User: An isoleucine sits on a loop of my target, a lipid/polyisoprenoid-binding YceI-like domain-containing protein from Actinomycetes. How does this 93-residue minibinder meet it?

Target: MSVFGDWDVTIKTPIGSLAVSYTFRQTVDGAAGTATYKGETVALQDISIDGDRATWRQSVTKPMRLHLAFDVHVDGDTLSGHSRAGRLPRSAVTGTRRTRP

Starting binder: DLARRIYAAFRKLADRYPDNVEALQKPLRRLAEEVDSSGLAEFLRSVIELIKNGGDPREVLADASGLLALSMAANPGDPRVEQLVDLLERLAQ

A model of the two together, with the target as the first chain:
């Protein structure tokens, strides 16, 4: 199954973890997506989908500016992979497909 | 609040030793040794390694500040948050 759909994602961080809601939608020219955290929604950038692999970038502005790059694989109703801020160590990313809102 | 304190402290350390990576590494190693979390300690050691291997301390510590701030905002009741901020500020004094 593809990355398109809705996801509840956990990003492991140095102190605990971050819970983020993602959407991926197919468009005429490829894909569009969003990340929603604590009511704030940002558009995903540079989404690339190759079979069960997806990569994208996103910018976080709160609490501070941070640019993240994601590289994940989809296996049915789960996704797994990593996010990275600059040259810092990768953060583990896991997610489950949201079947209904 | 806590995010700004972390950024300010890391920025102060980077500004104190702008061309002396060896001197900068000492307070950062002390921080890694004193935090009460193996995951946080390992993260900080990786930050030190990036700087040791030629990463720009201002860029690396700004990114580290951002990731830690995000981590702290996601886990506001974690006692390791205040411990980290207090310790870092003491080392940046």
């Amino acid at each position: 199954m593809s990355v398109f759909g809705d996801w509840d994602v956990t990003i492991k961080t140095p102190i605990g973890s971050l819970a983020v809601s993602y959407t991926f939608r197919q468009t005429v020219d490829g894909a569009a997506g969003t990340a929603t955290y604590k009511g704030e929604t940002v558009a995903l950038q540079d989404i690339s989908i190759d079979g069960d692999r997806a990569t994208w970038r996103q910018s976080v502005t709160k609490p501070m500016r941070l640019h993240l790059a994601f590289d994940v694989h989809v296996d049915g109703d789960t996704l797994s992979g990593h996010s990275r801020a600059g040259r810092l160590p990768r953060s583990a990313v896991t997610g489950t497909r949201r079947t209904r809102p | 609040d806590l995010a700004r304190r972390i950024y300010a402290a890391f920025r102060k350390l980077a500004d104190r030793y702008p061309d002396n990576v060896e001197a900068l590494q000492k307070p950062l190693r002390r921080l890694a040794e004193e935090v009460d979390s193996s995951g946080l300690a390992e993260f900080l050691r990786s930050v030190i390694e990036l700087i040791k291997n030629g990463g720009d301390p201002r860029e690396v510590l700004a990114d580290a500040s951002g990731l830690l701030a995000l981590s702290m905002a996601a886990n506001p009741g974690d006692p390791r948050v205040e411990q980290l901020v207090d310790l870092l500020e003491r080392l940046a004094q």

Reply: Binder Leu40, Ser71, Asn75, Asp78 and Val81 surround that residue, target Ile15. Helix 4 of the binder also lies against target Pro14, Leu18, Pro63, Met64, Leu66 and Leu88. All structures and outcomes here are computed, with no measurements behind them.

User: Binder Ala3 rests on target Pro63 and Met64, and binder Arg80 grazes target Ile15 and Gly16. Would A3L+R80Q make binding worse or better?

Reply: Worse, by prediction. Leu3 keeps only target Pro63, Gln80 grazes target Ile15, and binder Ser71 loses its hydrogen bond to that isoleucine's backbone. The lost bond may matter, but either mutation could be responsible.

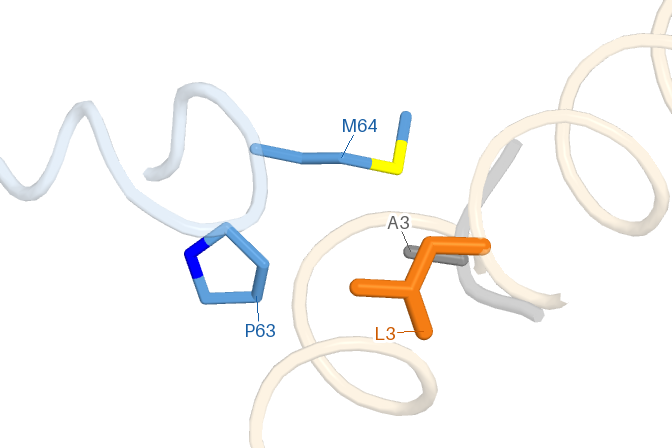
A3L beside target Pro63 and Met64, with the old side chain gray, the new one orange and target residues blue. Each close-up shows one of several predicted models, with close polar atoms joined by dashes; some don't hold up in repeat predictions, and the text doesn't count them.

User: Binder Leu70 contacts target Leu18, and binder Leu84 brushes target Ile15. True or false: L70S+L84W would favor binding.

Reply: False; it is predicted to disfavor binding. Trp84 settles against target Ile15, but Ser70 hardly reaches target Leu18, which binder Ala74 also releases. Serine is probably too small and polar for that hydrophobic patch.

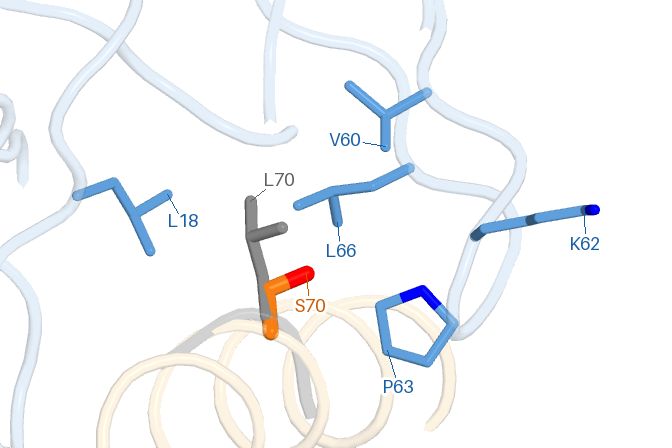
L70S with target Leu18, Pro63 and Leu66.

User: Binder Gly66 skims target Met64 and Leu66, while binder Val81 leans on target Ile15. Is G66A+V81A worse than the running best?

Reply: No, it is predicted to bind better and becomes the running best. Ala66 packs against target Met64 and Leu66, while Ala81 only grazes target Ile15. The added methyl at 66 may fill a gap and steady helix 4, though its effect is not isolated.

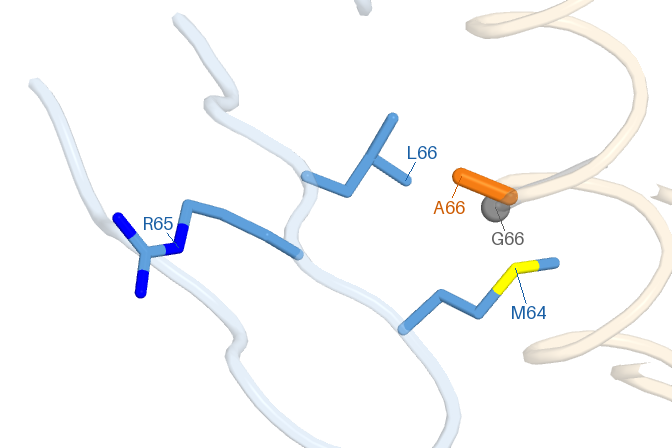
G66A with target Met64, Arg65 and Leu66.

User: Binder Gly39 grazes target Pro14, and binder Leu67 contacts target Pro14, Leu66 and Leu88. Good or bad for binding: G39D+L67F?

Reply: Good, by prediction, so both mutations join the running best. Phe67 keeps those contacts and adds target Thr13 and Ala85, while Asp39 still only grazes the proline. The ring plausibly fills this largely nonpolar hollow more completely, although Asp39 may contribute.

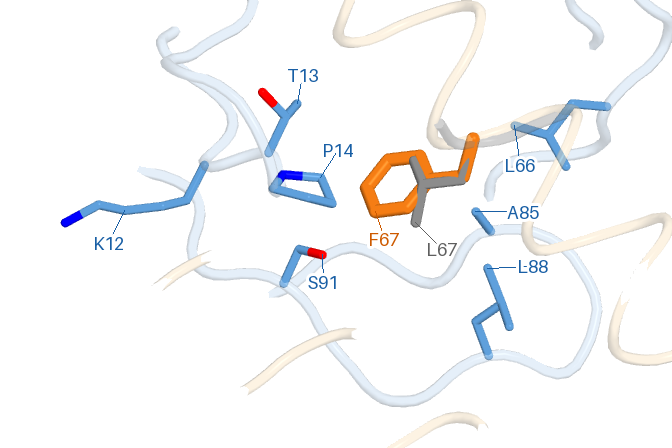
L67F with target Thr13, Pro14, Leu66, Ala85 and Leu88.

User: Binder Tyr7 lies against target Met64, and binder Ser46 against target Pro89. What is the expected outcome of Y7M+S46G?

Reply: Binding is expected to be unchanged, so the running best stays. Met7 still covers target Met64, while Gly46 nearly loses target Pro89. Methionine seems an adequate nonpolar substitute, and the serine's contact may count for little.

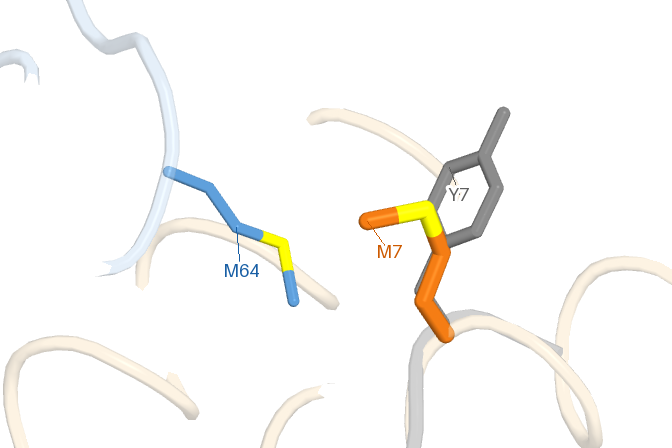
Y7M with target Met64.

User: Binder Arg4 has no lasting contact, while binder Ala73 touches target Pro63 and hydrogen-bonds through its backbone to target Lys38. Is R4E+A73E expected to enhance or reduce affinity?

Reply: It is expected to do neither and is not kept. Glu4 brushes target Met64, and Glu73 preserves both interactions, probably because a backbone bond needs no particular side chain.

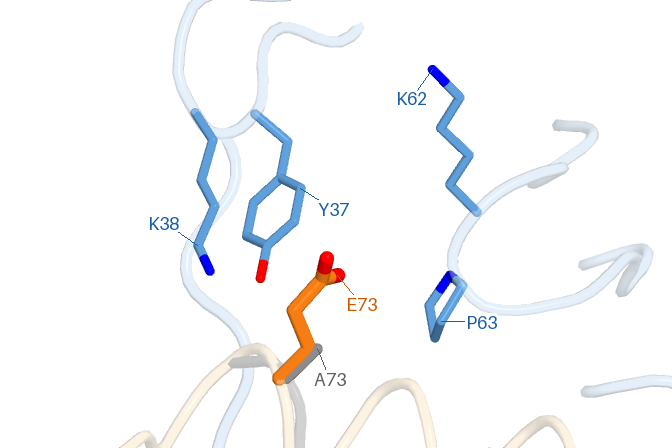
A73E with target Lys38 and Pro63.

User: Binder Ser37 and Ser38 make no consistent target contact. Would S37D+S38P make binding worse or better?

Reply: Neither, by prediction, so both serines stay. Asp37 just reaches target Pro14, and Pro38 remains off the interface. The start of helix 3 seems too peripheral for these mutations to matter.

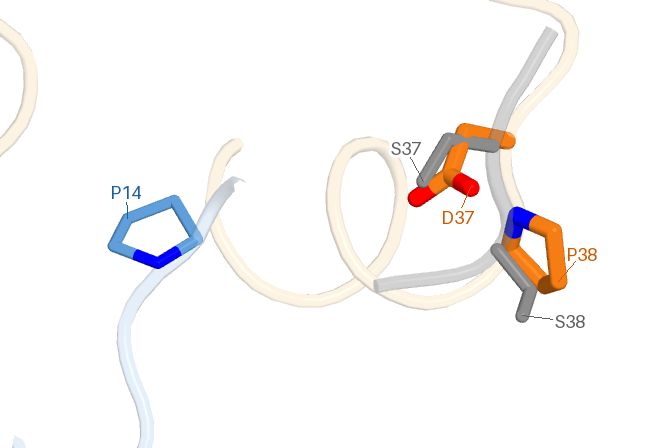
S37D+S38P with target Pro14.

User: Binder Glu59 forms a salt bridge with target Arg87, and binder Leu84 skims target Ile15. True or false: E59G+L84R would favor binding.

Reply: False; predicted binding is far worse. Gly59 loses the bridge, Arg84 only skims target Ile15, and binder Asn75 stops packing there. Glycine may loosen helix 4, or arginine may disturb packing around helix 5; this pair cannot separate the causes.

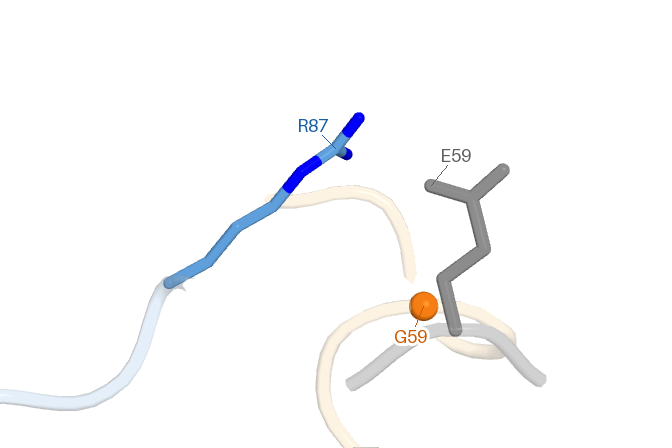
E59G with target Arg87.

User: Binder Glu59 pairs with target Arg87, and binder Ala74 touches target Leu18. Is E59A+A74G worse than the running best?

Reply: No, it is predicted to be equivalent and is not adopted. Ala59 rests against target Arg87, and Gly74 makes only glancing contacts. The salt bridge looks dispensable, so its loss alone probably does not explain the previous trial.

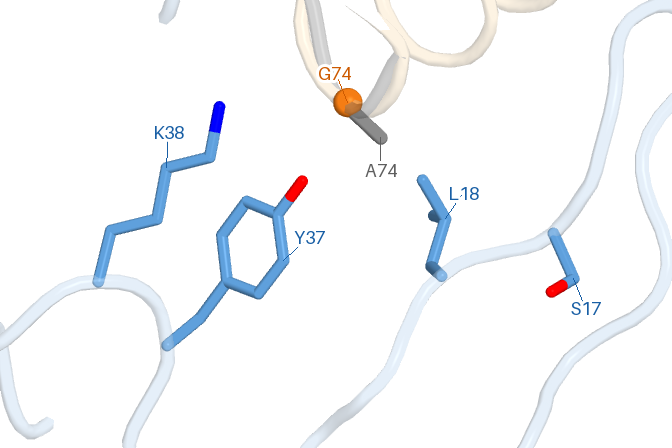
A74G with target Ser17, Leu18, Tyr37 and Lys38.

User: Binder Phe43 contacts target Pro14 and Leu88, while binder Ser71 hydrogen-bonds to target Thr13 and the Ile15 backbone. Good or bad: F43I+S71N?

Reply: Very bad for predicted binding. Asn71 keeps the bond to target Thr13 but loses the backbone bond, and Ile43 trades target Leu88 for Pro89. Binder Leu50 and Asp63 also leave that leucine. Asparagine may be too long here, though the lost packing could matter as much.

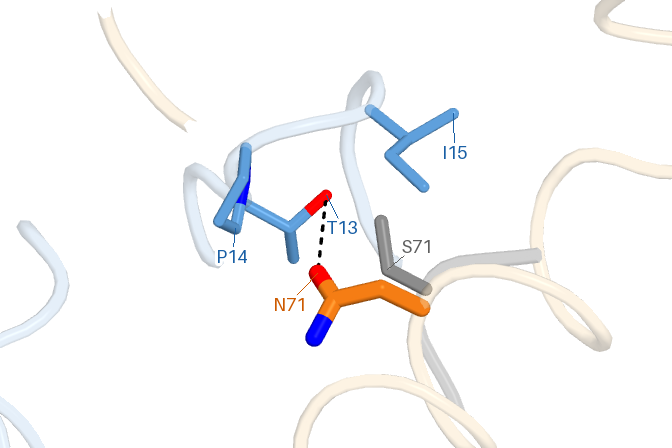
S71N with target Thr13, Pro14 and Ile15.

User: Binder Ser46 meets target Pro89, and binder Ala81 grazes target Ile15. What is the expected outcome of S46A+A81F?

Reply: Diminished binding is expected. Ala46 keeps its contact and Phe81 presses on target Ile15, but binder Asn75 stops packing there and binder Leu40 leaves target Pro14. The ring may crowd its neighbors off the loop.

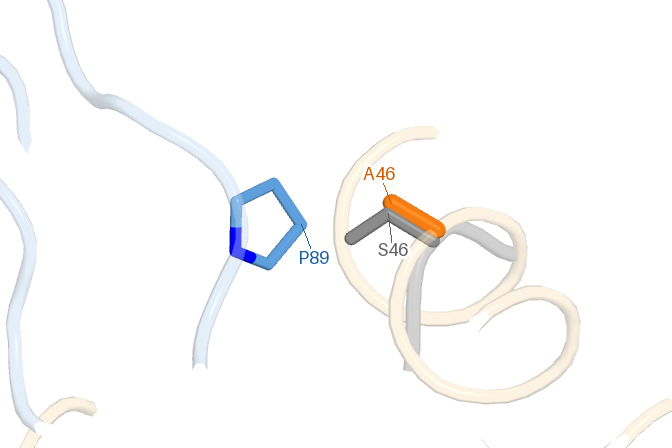
S46A with target Pro89.

User: Binder Leu50 covers target Leu88 and Pro89, and binder Asp78 touches target Ile15. Is L50F+D78F expected to enhance or reduce affinity?

Reply: It is expected to reduce it greatly. Phe50 shifts to target Arg87. Phe78 still touches target Ile15, but binder Ser71 and Asn75 lose their bonds to its backbone. The aspartate may help shape the binder loop for those bonds.

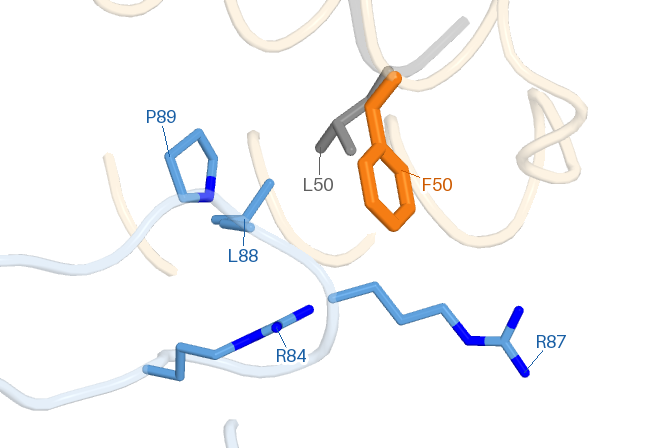
L50F with target Arg87, Leu88 and Pro89.

User: Binder Leu70 sits on target Leu18, and binder Ser71 bonds to target Thr13 and Ile15. Would L70F+S71R make binding worse or better?

Reply: Far worse, by prediction. Phe70 adds target Tyr37 and Val60, while Arg71 keeps the backbone bond but loses target Thr13. Binder Leu40 and Leu68 leave target Pro14. As with asparagine, position 71 may lack room for the larger residue.

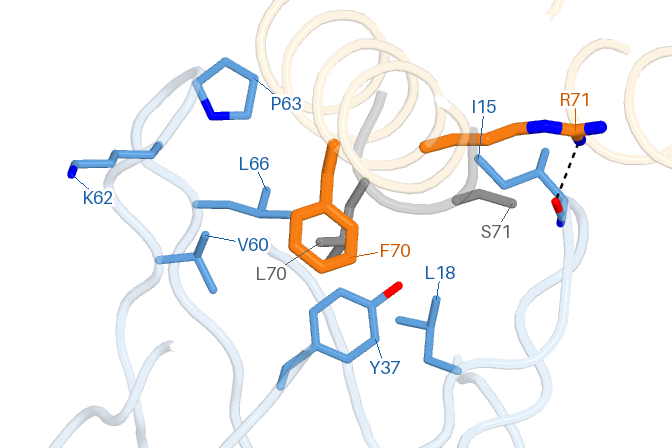
L70F+S71R with target Ile15, Leu18, Tyr37 and Val60.

User: Binder Glu59 bridges to target Arg87, and binder Ala73 meets target Lys38 and Pro63. True or false: E59A+A73E would favor binding.

Reply: False; predicted binding is unaffected, and the running best stands. Ala59 lies against target Arg87, and Glu73 retains the backbone bond and packing. Both mutations again seem tolerated, now with different partners.

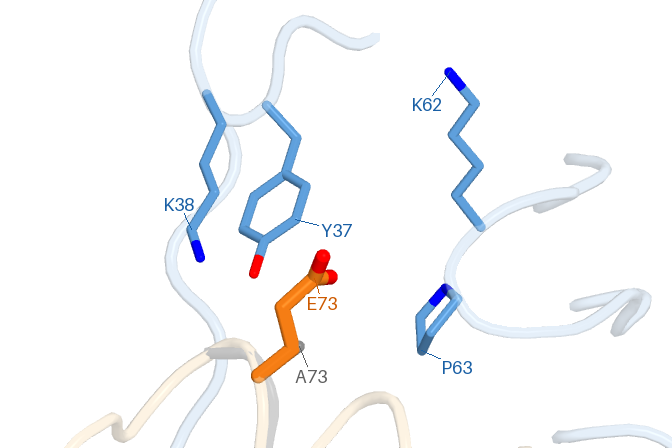
A73E with target Tyr37, Lys38 and Pro63.

User: Binder Leu40 contacts target Pro14 and Ile15, and binder Ala64 brushes target Leu88. Is L40V+A64V worse than the running best?

Reply: No, it is modelled as equivalent and is not carried forward. Val40 keeps both contacts, and Val64 gains target Leu88 as binder Phe43 loses it. These nonpolar exchanges may cancel out.

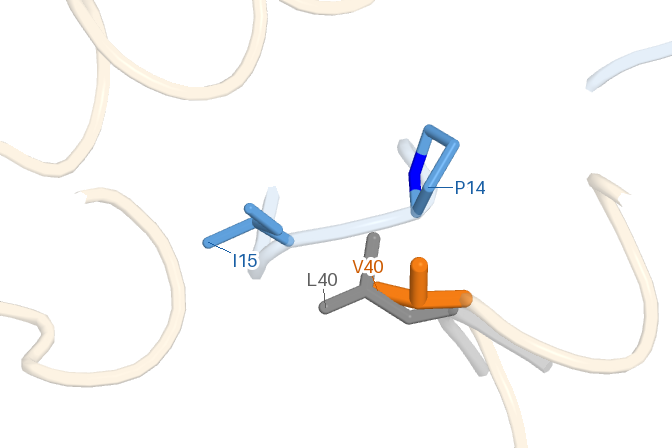
L40V with target Pro14 and Ile15.

User: Binder Ser37 has no stable contact, and binder Ala69 touches target Pro63. Good or bad: S37A+A69L?

Reply: Bad, by prediction. Ala37 stays clear of the target, while Leu69 moves to target Met64. Binder Leu40 and Asn75 lose packing against target Pro14 and Ile15, respectively. The extra bulk at 69 may shift how the binder sits.

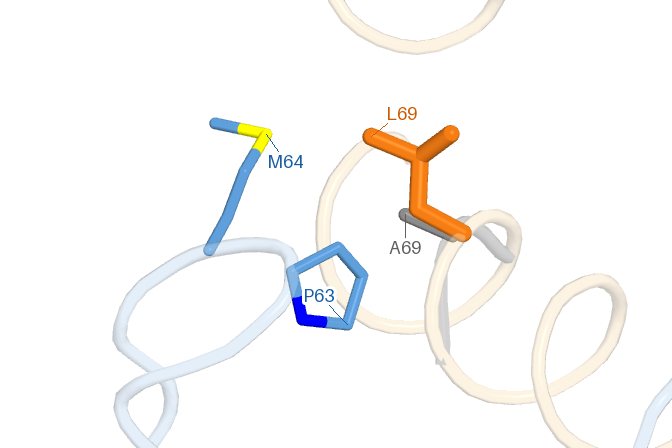
A69L with target Pro63 and Met64.

User: Binder Asn75 hydrogen-bonds to the backbone of target Ile15 and Ser17, and binder Arg80 now rests on that isoleucine. What is the expected outcome of N75L+R80Y?

Reply: Sharply diminished binding is expected. Leu75 touches target Ile15, but its side chain cannot hydrogen-bond. Tyr80 loses contact, and binder Ser71 loses its bond to the target backbone. Leaving those polar groups without partners is a likely cost.

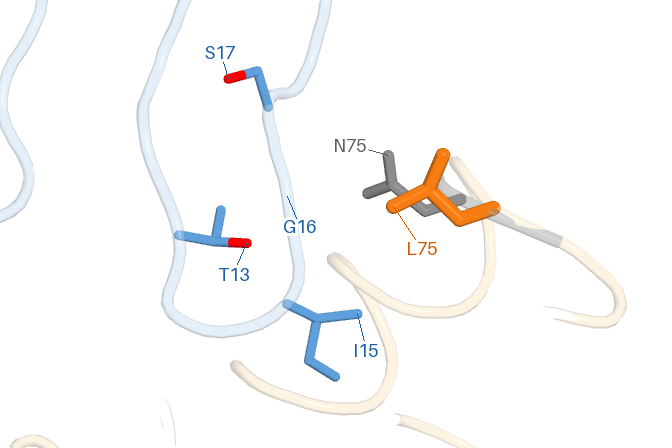
N75L with target Ile15, Gly16 and Ser17.

User: Binder Ala74 contacts target Leu18, and binder Asp78 contacts target Ile15. Is A74D+D78L expected to enhance or reduce affinity?

Reply: A large reduction is expected. Asp74 lies against target Leu18 and Tyr37, Leu78 leaves the interface, and binder Ser71 loses its bond to target Ile15. A charge beside leucine may be costly, and replacing Asp78 may again unsettle the binder loop.

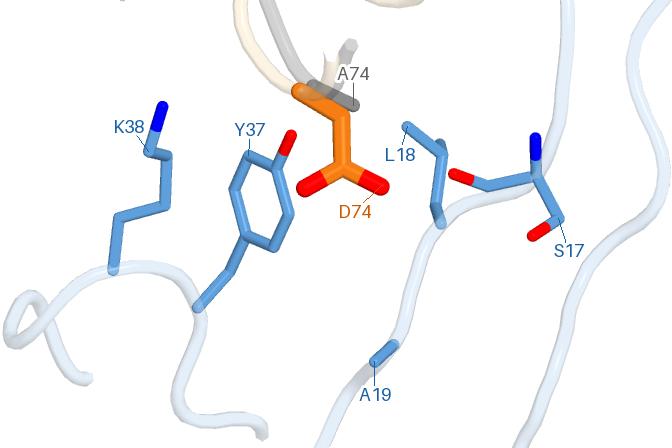
A74D with target Leu18 and Tyr37.

User: Binder Ala66 touches target Leu66, and binder Leu70 touches target Leu18. Would A66M+L70R make binding worse or better?

Reply: Much worse, by prediction. Met66 turns to target Met64, and Arg70 lies among target Leu18, Val60 and Leu66. Binder Phe67 loses target Thr13, Leu66 and Ala85. Added bulk probably displaces the ring, and arginine brings charge into a hydrophobic patch.

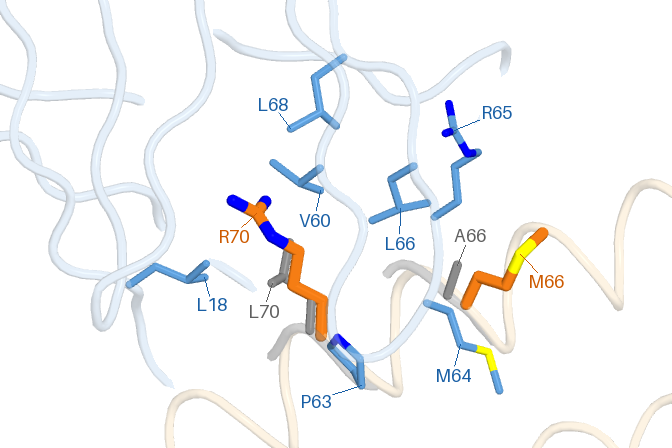
A66M+L70R with target Leu18, Val60, Met64 and Leu66.

User: Which design is best overall?

Reply: The one carrying G39D+G66A+L67F+V81A. It is predicted to bind far better than the start, with a confidently modelled interface.

Final binder: DLARRIYAAFRKLADRYPDNVEALQKPLRRLAEEVDSSDLAEFLRSVIELIKNGGDPREVLADASAFLALSMAANPGDPRAEQLVDLLERLAQ

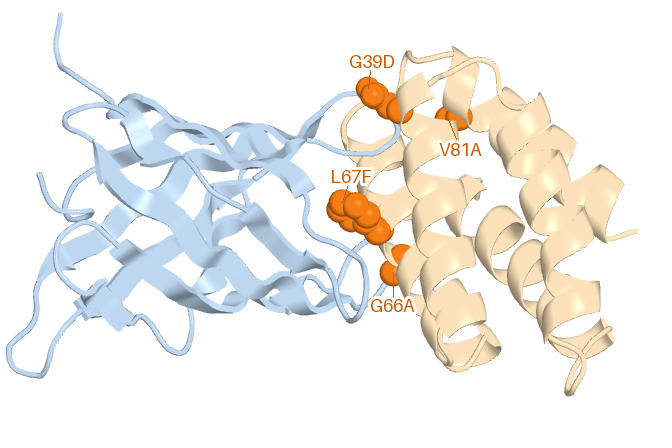
The final complex, with the target pale blue, the binder pale orange and side chains that differ from the start as orange spheres.

User: What does this target want from a binder?

Reply: The predictions favor compact polar partners for the target loop around Ile15: binder Ser71 and Asn75 for hydrogen bonds, with Asp78 alongside. They also favor fitted nonpolar packing, with binder Phe67 among target Pro14, Leu66 and Leu88, binder Leu70 on target Leu18, and binder Leu40, Phe43 and Leu50 flanking them. Alanine suits binder positions 66, 69 and 81, while the salt bridge from binder Glu59 appears optional.

Because the mutations come in pairs, these individual preferences are inferences. The predictions favor avoiding bulky side chains at binder positions 66, 69, 71 and 81, polar or charged ones facing target Leu18, and hydrophobic replacements for binder Asn75 and Asp78.